A minibinder against a CRP-family transcription regulator

The chemical problem at this site is how to cover a mixed surface, where aromatic and aliphatic side chains from helices, strands and loops lie among charged residues and accessible backbone groups. Burying the nonpolar parts pays, but any polar group buried along with them gives up its water and needs a new partner. The target is a CRP-family transcription regulator from Prevotellaceae, possibly a single domain of it, and the binder is a helical protein of 68 residues. All structures and outcomes here are computed by a prediction model, and real binding may differ.

The target sequence is: MDHAFSNRLLLIPLFQGFSRLDFLDIVEKTTFDFRSYKPSQTVVRQGEESHSLCIILKGEVECITDSPDHTYKFHERITAPCIVQPECLFGLHNRYAHSFKAIGEVQVVMLNKQSVRHLLSQYPAFQINFYNLICTYAQHVSGLLCQMRRTTIEERFRTFMQRRSLRPSGCKELHIRMEDLALELGTTRLRVSQMLADLSKRALISHSRGSIVVHALELL

The starting binder is: GFFNADFLKMSKEELKKVVKEIVDELEKSIKDEEGREMAAFIRYMVENHPDFTKNQYLFLLFILDMIQ

Computed backbone of the complex, before any changes:
């Protein structure tokens, strides 16, 4: 393979499959904005307009979501590498749906919208990688919409957590009132409490003080 | 991963030296041919572009960190 990238770049799919000469050309001509964030600093904020493609290269971030009606808050820890909501860069809804906050020290590279447009127009590999990134996200969302029906309360809770998670695995934290969770699951507060107690006995969650921690979503 | 905030504070000359040192180490330690070829290509890039900017060296260091 005279001009291909290494498969070892699979961790950040945008940079896969370039010829060596195209890779050199990108390095020579693209402006990369490298930034470092200290613990507790905000990388992007929910509701802010996206002007750049933001790639978290190293570190761990907390993805924090406040629901539009403020009935719940959702927390998810995400370990680099992570491309921050690339679906928000173009299209009609250009605002971040989540806040990303550094847990420890975090390293980021930013590509402004003009740079991304240039890469998309000049390099077929970048174009395909970006389409795959966006299409895979769209397929995931479509799959969640098609989940269904005749489900137990526990299965409805699993679906609720999955739909709000950026990653299908790992620890998630939900802050919601029991009455609001009951409305979301289409059931009673008593049945929600019984379901949560059962999950807690099985060590799948920890429940306290308006907080539900799902220890491993993939096991729920 | 070795990529860290200290690289952001380094001069272009310091970063060039770090890139060369890491390429030297990776060519010895990486066992698969594809990884060694990428390290060798980064060496070629540095040798044929003696005046890369700081951010270009940072990107190369990021790539080296990913192939390690």
């Amino acid at each position: 393979m005279d001009h291909a990238f290494s498969n070892r770049l699979l961790l950040i799919p945008l940079f896969q499959g370039f010829s060596r000469l195209d890779f050199l050309d990108i390095v020579e001509k693209t402006t990369f904005d490298f930034r470092s964030y200290k613990p507790s600093q905000t990388v992007v904020r929910q509701g802010e307009e996206s002007h750049s493609l933001c790639i978290i290269l190293k570190g761990e971030v907390e993805c924090i979501t406040d629901s539009p009606d403020h009935t719940y808050k959702f927390h998810e820890r995400i370990t680099a590498p992570c491309i921050v909501q690339p679906e928000c860069l173009f299209g009609l809804h250009n605002r971040y749906a989540h806040s990303f906050k550094a847990i420890g020290e975090v390293q980021v590279v930013m590509l402004n919208k003009q740079s991304v447009r240039h890469l998309l127009s000049q390099y077929p590999a970048f174009q395909i990688n970006f389409y795959n990134l966006i299409c895979t996200y769209a397929q995931h969302v479509s799959g969640l919409l098609c989940q269904m029906r005749r489900t137990t309360i526990e299965e409805r809770f699993r679906t609720f957590m999955q739909r709000r998670s950026l990653r299908p695995s790992g620890c998630k934290e939900l802050h919601i009132r029991m009455e609001d969770l009951a409305l979301e699951l289409g059931t009673t507060r008593l049945r929600v409490s019984q379901m949560l107690a059962d999950l807690s006995k099985r060590a799948l969650i920890s429940h306290s003080r308006g907080s539900i921690v799902v220890h491993a979503l993939e096991l729920l | 991963g070795f990529f860290n905030a200290d690289f952001l504070k380094m001069s272009k000359e310091e970063l060039k030296k770090v890139v060369k040192e890491i390429v030297d180490e990776l060519e010895k330690s990486i066992k698969d041919e594809e990884g060694r070829e990428m390290a060798a290509f980064i060496r070629y890039m540095v040798e044929n572009h003696p005046d890369f900017t700081k951010n270009q060296y940072l990107f190369l260091l990021f790539i080296l960190d990913m192939i390690q």

In the starting model, the binder's fourth helix lays Leu58, Phe59, Leu60, Phe62, Ile63 and Met66 across a nonpolar patch that includes the target's Ile12, Phe15, Phe23, Val27 and Phe34. The third helix adds Phe41 and Met45 against the target helix that carries Phe23, while the binder's N-terminal segment reaches the strands around target Phe34 and Lys58. Each step makes one replacement in the parent sequence, meaning the best design up to that point, and is judged against it.

We begin by altering the binder with Ile67→Arg, and its predicted grip on the target loosens. Ile67, near the end of the fourth helix, has no steady contact with the target, and with arginine there the model cannot place the binder with confidence. The target's Arg8 is nearby, so repulsion between like charges is a possibility, but without a reliable structure that is conjecture. Isoleucine stays.

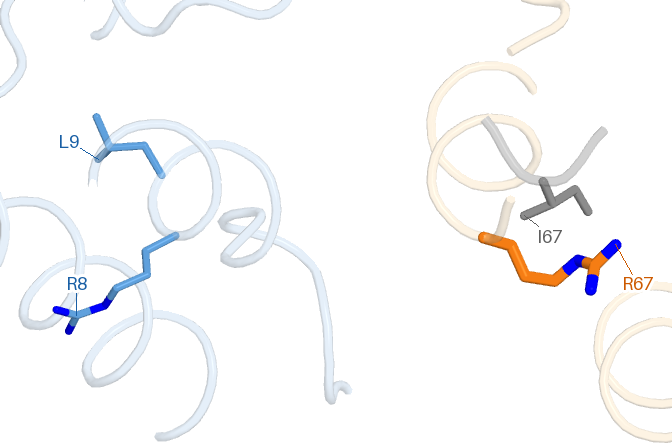
Ile67→Arg near target Arg8 and Leu9, with the old side chain in gray, the new one in orange and the target's residues in blue. The close-ups each come from a single predicted structure, whose polar contacts are dashed; the text follows the consensus of the predictions, so the two can differ.

Upon Gly1→Ala, the complex is predicted to form about as readily as before. The backbone of Gly1, at the binder's N-terminal tip, hydrogen-bonds to target Lys58, whereas alanine makes no lasting contact. Elsewhere, binder Asn55 gains a contact with target Phe32, and binder Leu8 loses one with target Arg35. A bond at a chain end is probably worth little, since ends tend to fray and water competes for them. With nothing gained overall, the parent sequence keeps glycine.

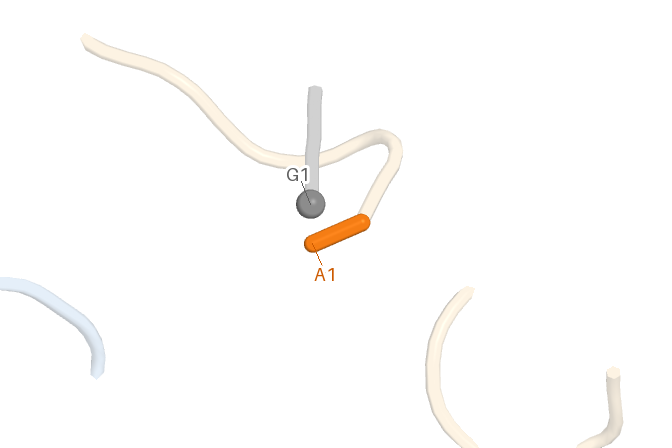
Gly1→Ala, with no target residue close enough to be drawn.

In the Asn55→Leu variant, predicted recognition of the target is poorer than in the parent sequence. Asn55, on the fourth helix, hydrogen-bonds to the backbone of target Phe32, and the leucine variant yields no trustworthy binding geometry. A somewhat bulkier, wholly nonpolar side chain may sit badly against that polar backbone, although this step cannot separate size from polarity. The replacement is dropped.

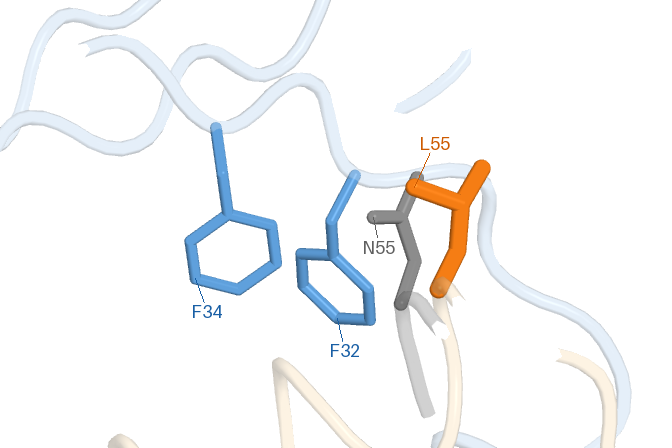
Asn55→Leu beside target Phe32 and Phe34.

The Leu8→Met variant is expected to associate more readily than the parent sequence. Leu8, in the binder's first helix, rests against the target strand at Phe34, Arg35 and Ser36. Methionine keeps Phe34 and trades the others for target Gln107, while binder Ala5 comes into contact with target Glu105. The longer, unbranched side chain may adapt better to the strand surface and let this helix settle. Met8 is carried forward into the new parent sequence.

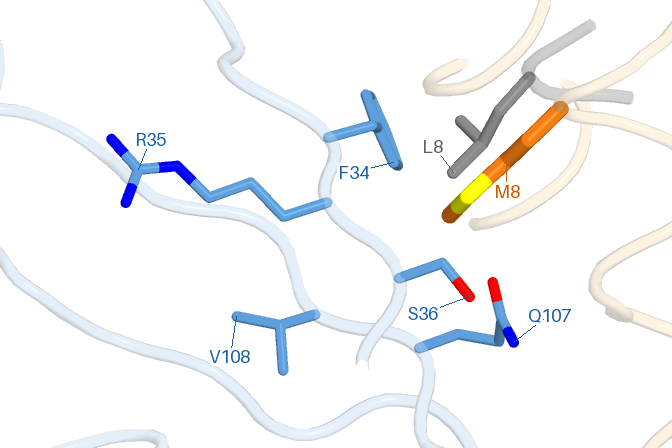
Leu8→Met among target Phe34, Arg35, Ser36, Gln107 and Val108.

For Phe41→Leu, the model's verdict is a roughly equivalent binder. From the third helix, Phe41 lies against target Arg20, Phe23 and Leu24. Leucine no longer reaches Leu24 but holds the rest, which suggests that a nonpolar side chain suffices here without an aromatic ring. As it offers no advantage, Phe41 is retained.

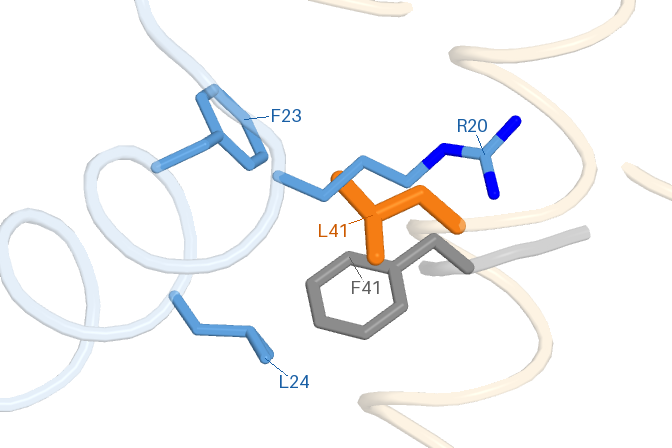
Phe41→Leu facing target Arg20, Phe23 and Leu24.

Changing the binder by Phe59→Tyr greatly loosens its computed grip. Phe59 sits in the middle of the fourth helix's binding face, surrounded by target Phe15, Phe23, Val27, Phe32 and Phe34. With tyrosine, no dependable arrangement of the complex emerges. The only chemical difference is a hydroxyl, so the likely explanation is that this closely fitting, oily pocket has neither room nor a hydrogen-bond partner for it. The parent sequence is unchanged.

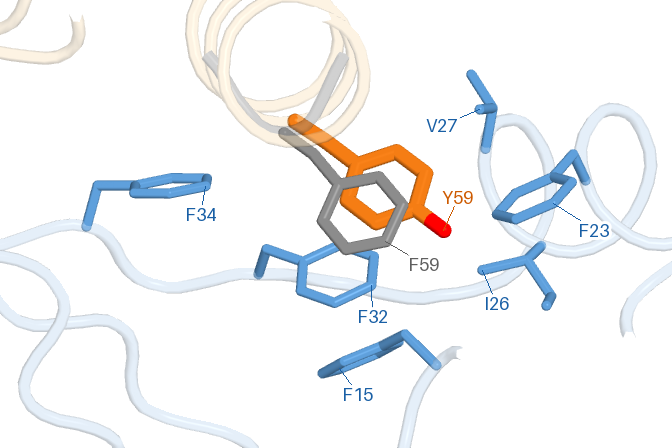
Phe59→Tyr amid target Phe15, Phe23, Ile26, Val27, Phe32 and Phe34.

With Leu60→Met, the complex is expected to form less readily. Leu60, next along the same helix, fits against target Phe23 and Val27, while methionine only grazes Val27. Binder His49 also loses its hydrogen bond and contact with target Glu28, and binder Met66 comes away from target Leu11. Leucine's compact, branched shape seems to fill this space in a way that a flexible chain does not, and the parent sequence keeps it.

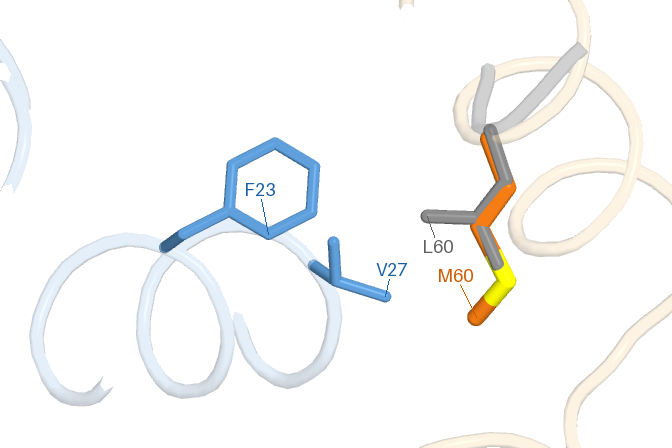
Leu60→Met next to target Phe23 and Val27.

In the Leu60→Phe variant, modelled recognition is far poorer than in the parent sequence. The ring touches target Phe23 and Val27 just as leucine does, and binder Phe62 even gains target Phe34. However, binder Met45 loses target Val27, and His49 again parts from target Glu28. The extra bulk may push the neighbouring part of the binder off the target helix. Both replacements at position 60 disturb His49, which points to a need for leucine's particular shape. Leu60 remains.

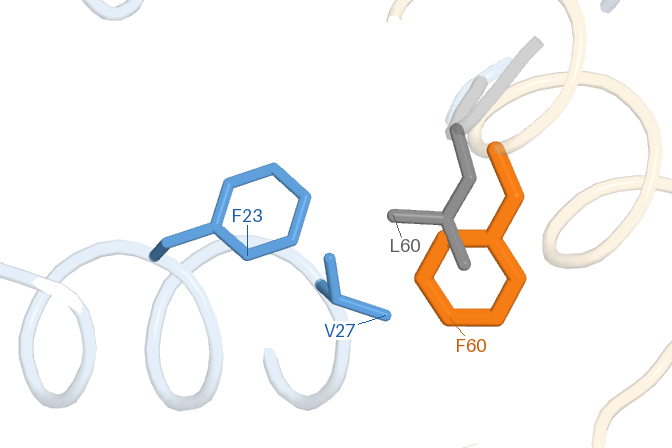
Leu60→Phe next to target Phe23 and Val27.

The Leu58→Val variant is predicted to associate less readily than the parent sequence. Both side chains touch target Phe34 from the fourth helix, but with valine, binder Phe3 loses its backbone hydrogen bond to target Lys58 and binder Ala5 leaves target Glu105. Valine is shorter and branches at the beta carbon, which suits helices less well, so it may give the binder's N-terminal segment poorer support. It is not adopted.

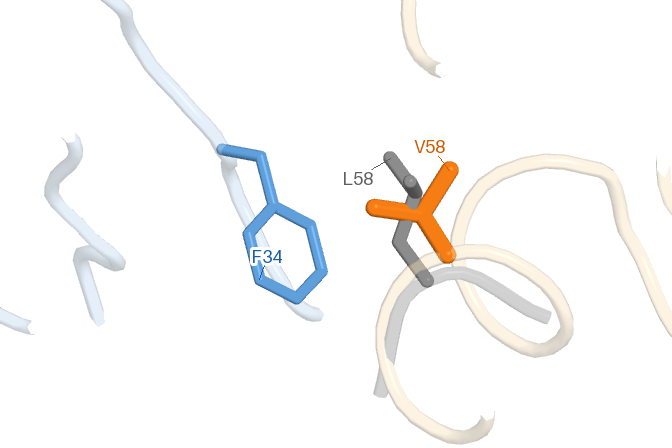
Leu58→Val against target Phe34.

The computed verdict on Met66→Gln is an improved binder. In the parent sequence, Met66 lies near the end of the fourth helix against the target's loop residues Leu11 and Ile12. Glutamine keeps those contacts, adds target Leu10, and hydrogen-bonds to the backbone of Leu11 and Ile12. Binder Met38 also gains a contact with target Arg8. A loop often leaves peptide groups unpaired, and glutamine, with about the reach of methionine, offers them an amide, which plausibly accounts for the gain. Gln66 joins Met8 in the parent sequence.

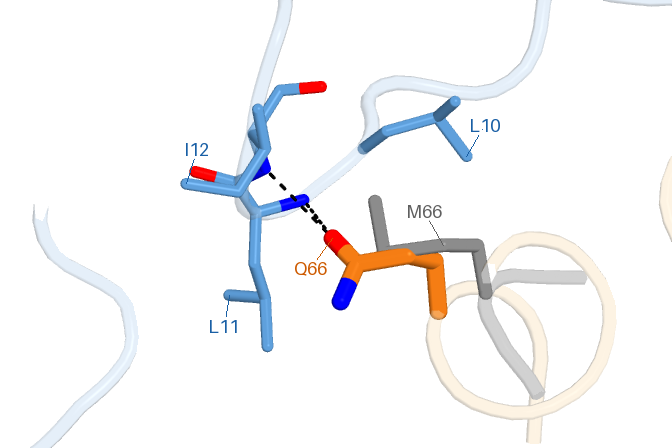
Met66→Gln at the target loop bearing Leu10, Leu11 and Ile12.

Altering the binder by Asn55→Ser leaves its predicted grip about as it was. In the current parent sequence, Asn55 bonds to the backbone of target Phe32 and leans on target Phe34, whereas serine only brushes them. Binder Phe3 loses its backbone bond to target Lys58, and binder Met38 loses target Arg8. The asparagine's hydrogen bond thus appears dispensable, so the trouble with leucine more likely comes from bulk or greasiness than from losing that bond. Asn55 stays.

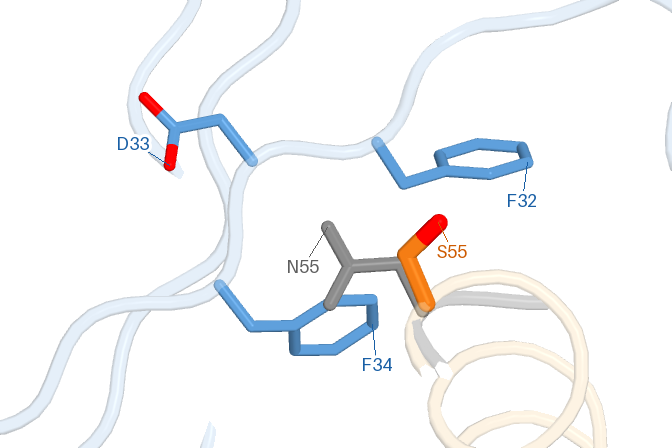
Asn55→Ser alongside target Phe32, Asp33 and Phe34.

Upon Phe41→Tyr, the complex is predicted to form much less readily. Phe41 now contacts target Phe5, Arg20 and Phe23, but tyrosine lies against Arg20, Leu21 and Leu24, and the whole binder shifts on the target. Some contacts appear, including a backbone hydrogen bond from binder Phe3 to target Gln107, while others vanish, notably that of binder Met45 with target Phe23. Since leucine is tolerated here, the likely problem is the hydroxyl, whose length and polarity may keep the ring from seating beside Phe23. The replacement is discarded.

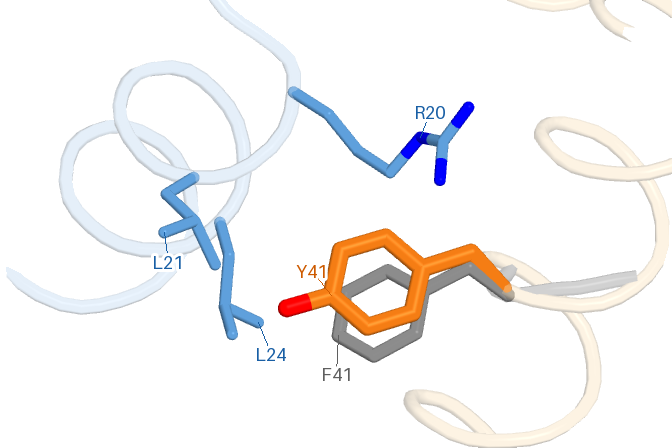
Phe41→Tyr with target Arg20, Leu21 and Leu24, the old binder laid onto the new pose.

In the Phe62→Asp variant, expected recognition falls far below that of the parent sequence. Phe62, on the fourth helix, covers target Ile12, Phe15 and Leu57, and aspartate reaches only Leu57. Binder Gly1, Phe3 and Met38 also lose their hold on target Lys58, Phe34 and Arg8, respectively. Removing the ring and placing a carboxylate among nonpolar groups probably costs both packing and hydration. Phe62 is kept.

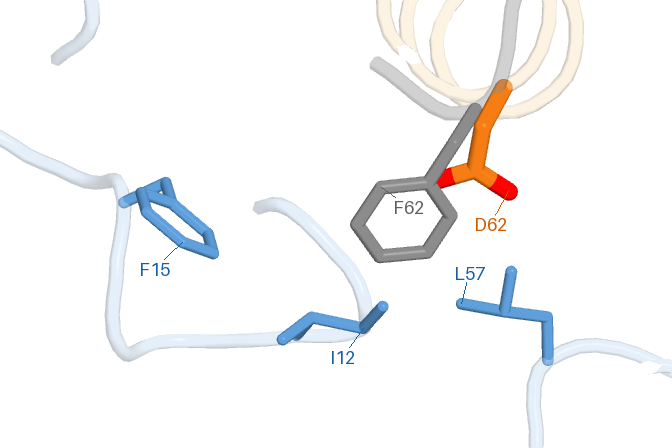
Phe62→Asp opposite target Ile12, Phe15 and Leu57.

The Asn55→Arg variant associates less readily than the parent sequence, according to the model. Arginine gives up the bond to the target's Phe32 backbone and the contact with Phe34, and lies against target Thr31 instead. Binder Met8 and His49 pick up target Ser36 and Leu24, while binder Met38 loses target Arg8. Taken with leucine and serine, this suggests that position 55 prefers a small, neutral, polar side chain. The parent sequence stands.

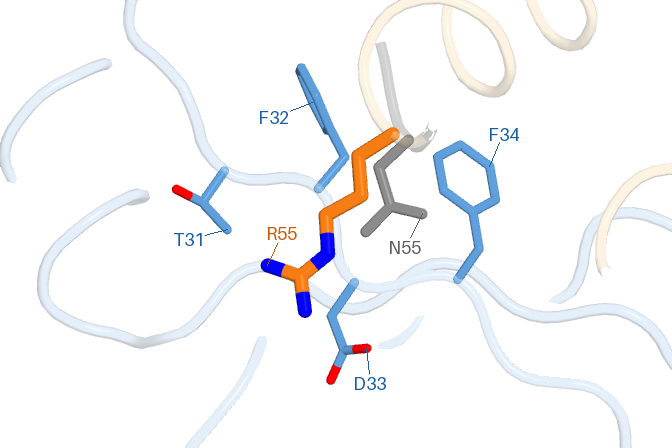
Asn55→Arg near target Thr31, Phe32, Asp33 and Phe34.

For Phe59→Leu, the predicted verdict is a severely impaired binder. Leucine still meets target Val27, Phe32 and Phe34 but falls short of Phe15 and Phe23. Among the shifts elsewhere, binder Phe62 exchanges target Phe15 for Phe34, and binder Phe3 and Asn55 lose target Leu57 and Phe34, respectively. Leucine appears to underfill the pocket that cannot take tyrosine's hydroxyl, so the fit to phenylalanine looks close. Phe59 stays.

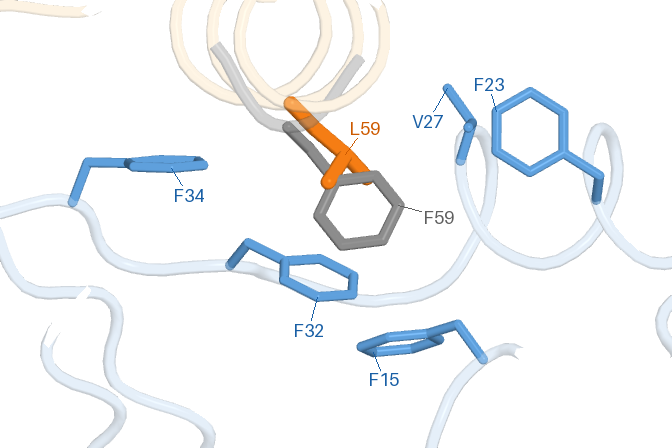
Phe59→Leu amid target Phe15, Phe23, Val27, Phe32 and Phe34.

The best design of the run carries Leu8→Met and Met66→Gln. It is predicted to bind far better than the starting binder, and its interface is modelled with confidence.

Its sequence is: GFFNADFMKMSKEELKKVVKEIVDELEKSIKDEEGREMAAFIRYMVENHPDFTKNQYLFLLFILDQIQ

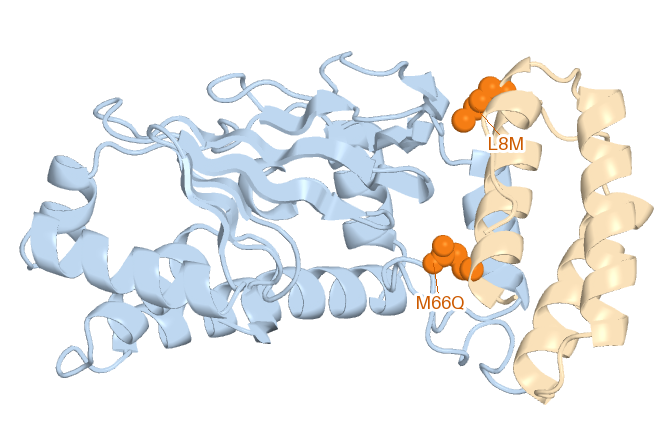
The final complex, with the target in pale blue, the binder in pale orange, and the replaced side chains Met8 and Gln66 as orange spheres.

What the predictions favor for this target is a closely fitted nonpolar core on the binder's fourth helix: phenylalanine at 59 for the pocket lined by target Phe15, Phe23, Val27, Phe32 and Phe34, a large nonpolar residue such as phenylalanine at 62, and leucine at 58 and 60. Binder position 41 accepts phenylalanine or leucine beside target Phe23. Around that core, they favor methionine at binder position 8 against the strands, a small polar residue at 55, and glutamine at 66 to pair with the backbone of target Leu11 and Ile12. They argue against tyrosine at binder positions 41 and 59, smaller side chains at 58 and 59, methionine or phenylalanine at 60, aspartate at 62, leucine or arginine at 55, and arginine at 67.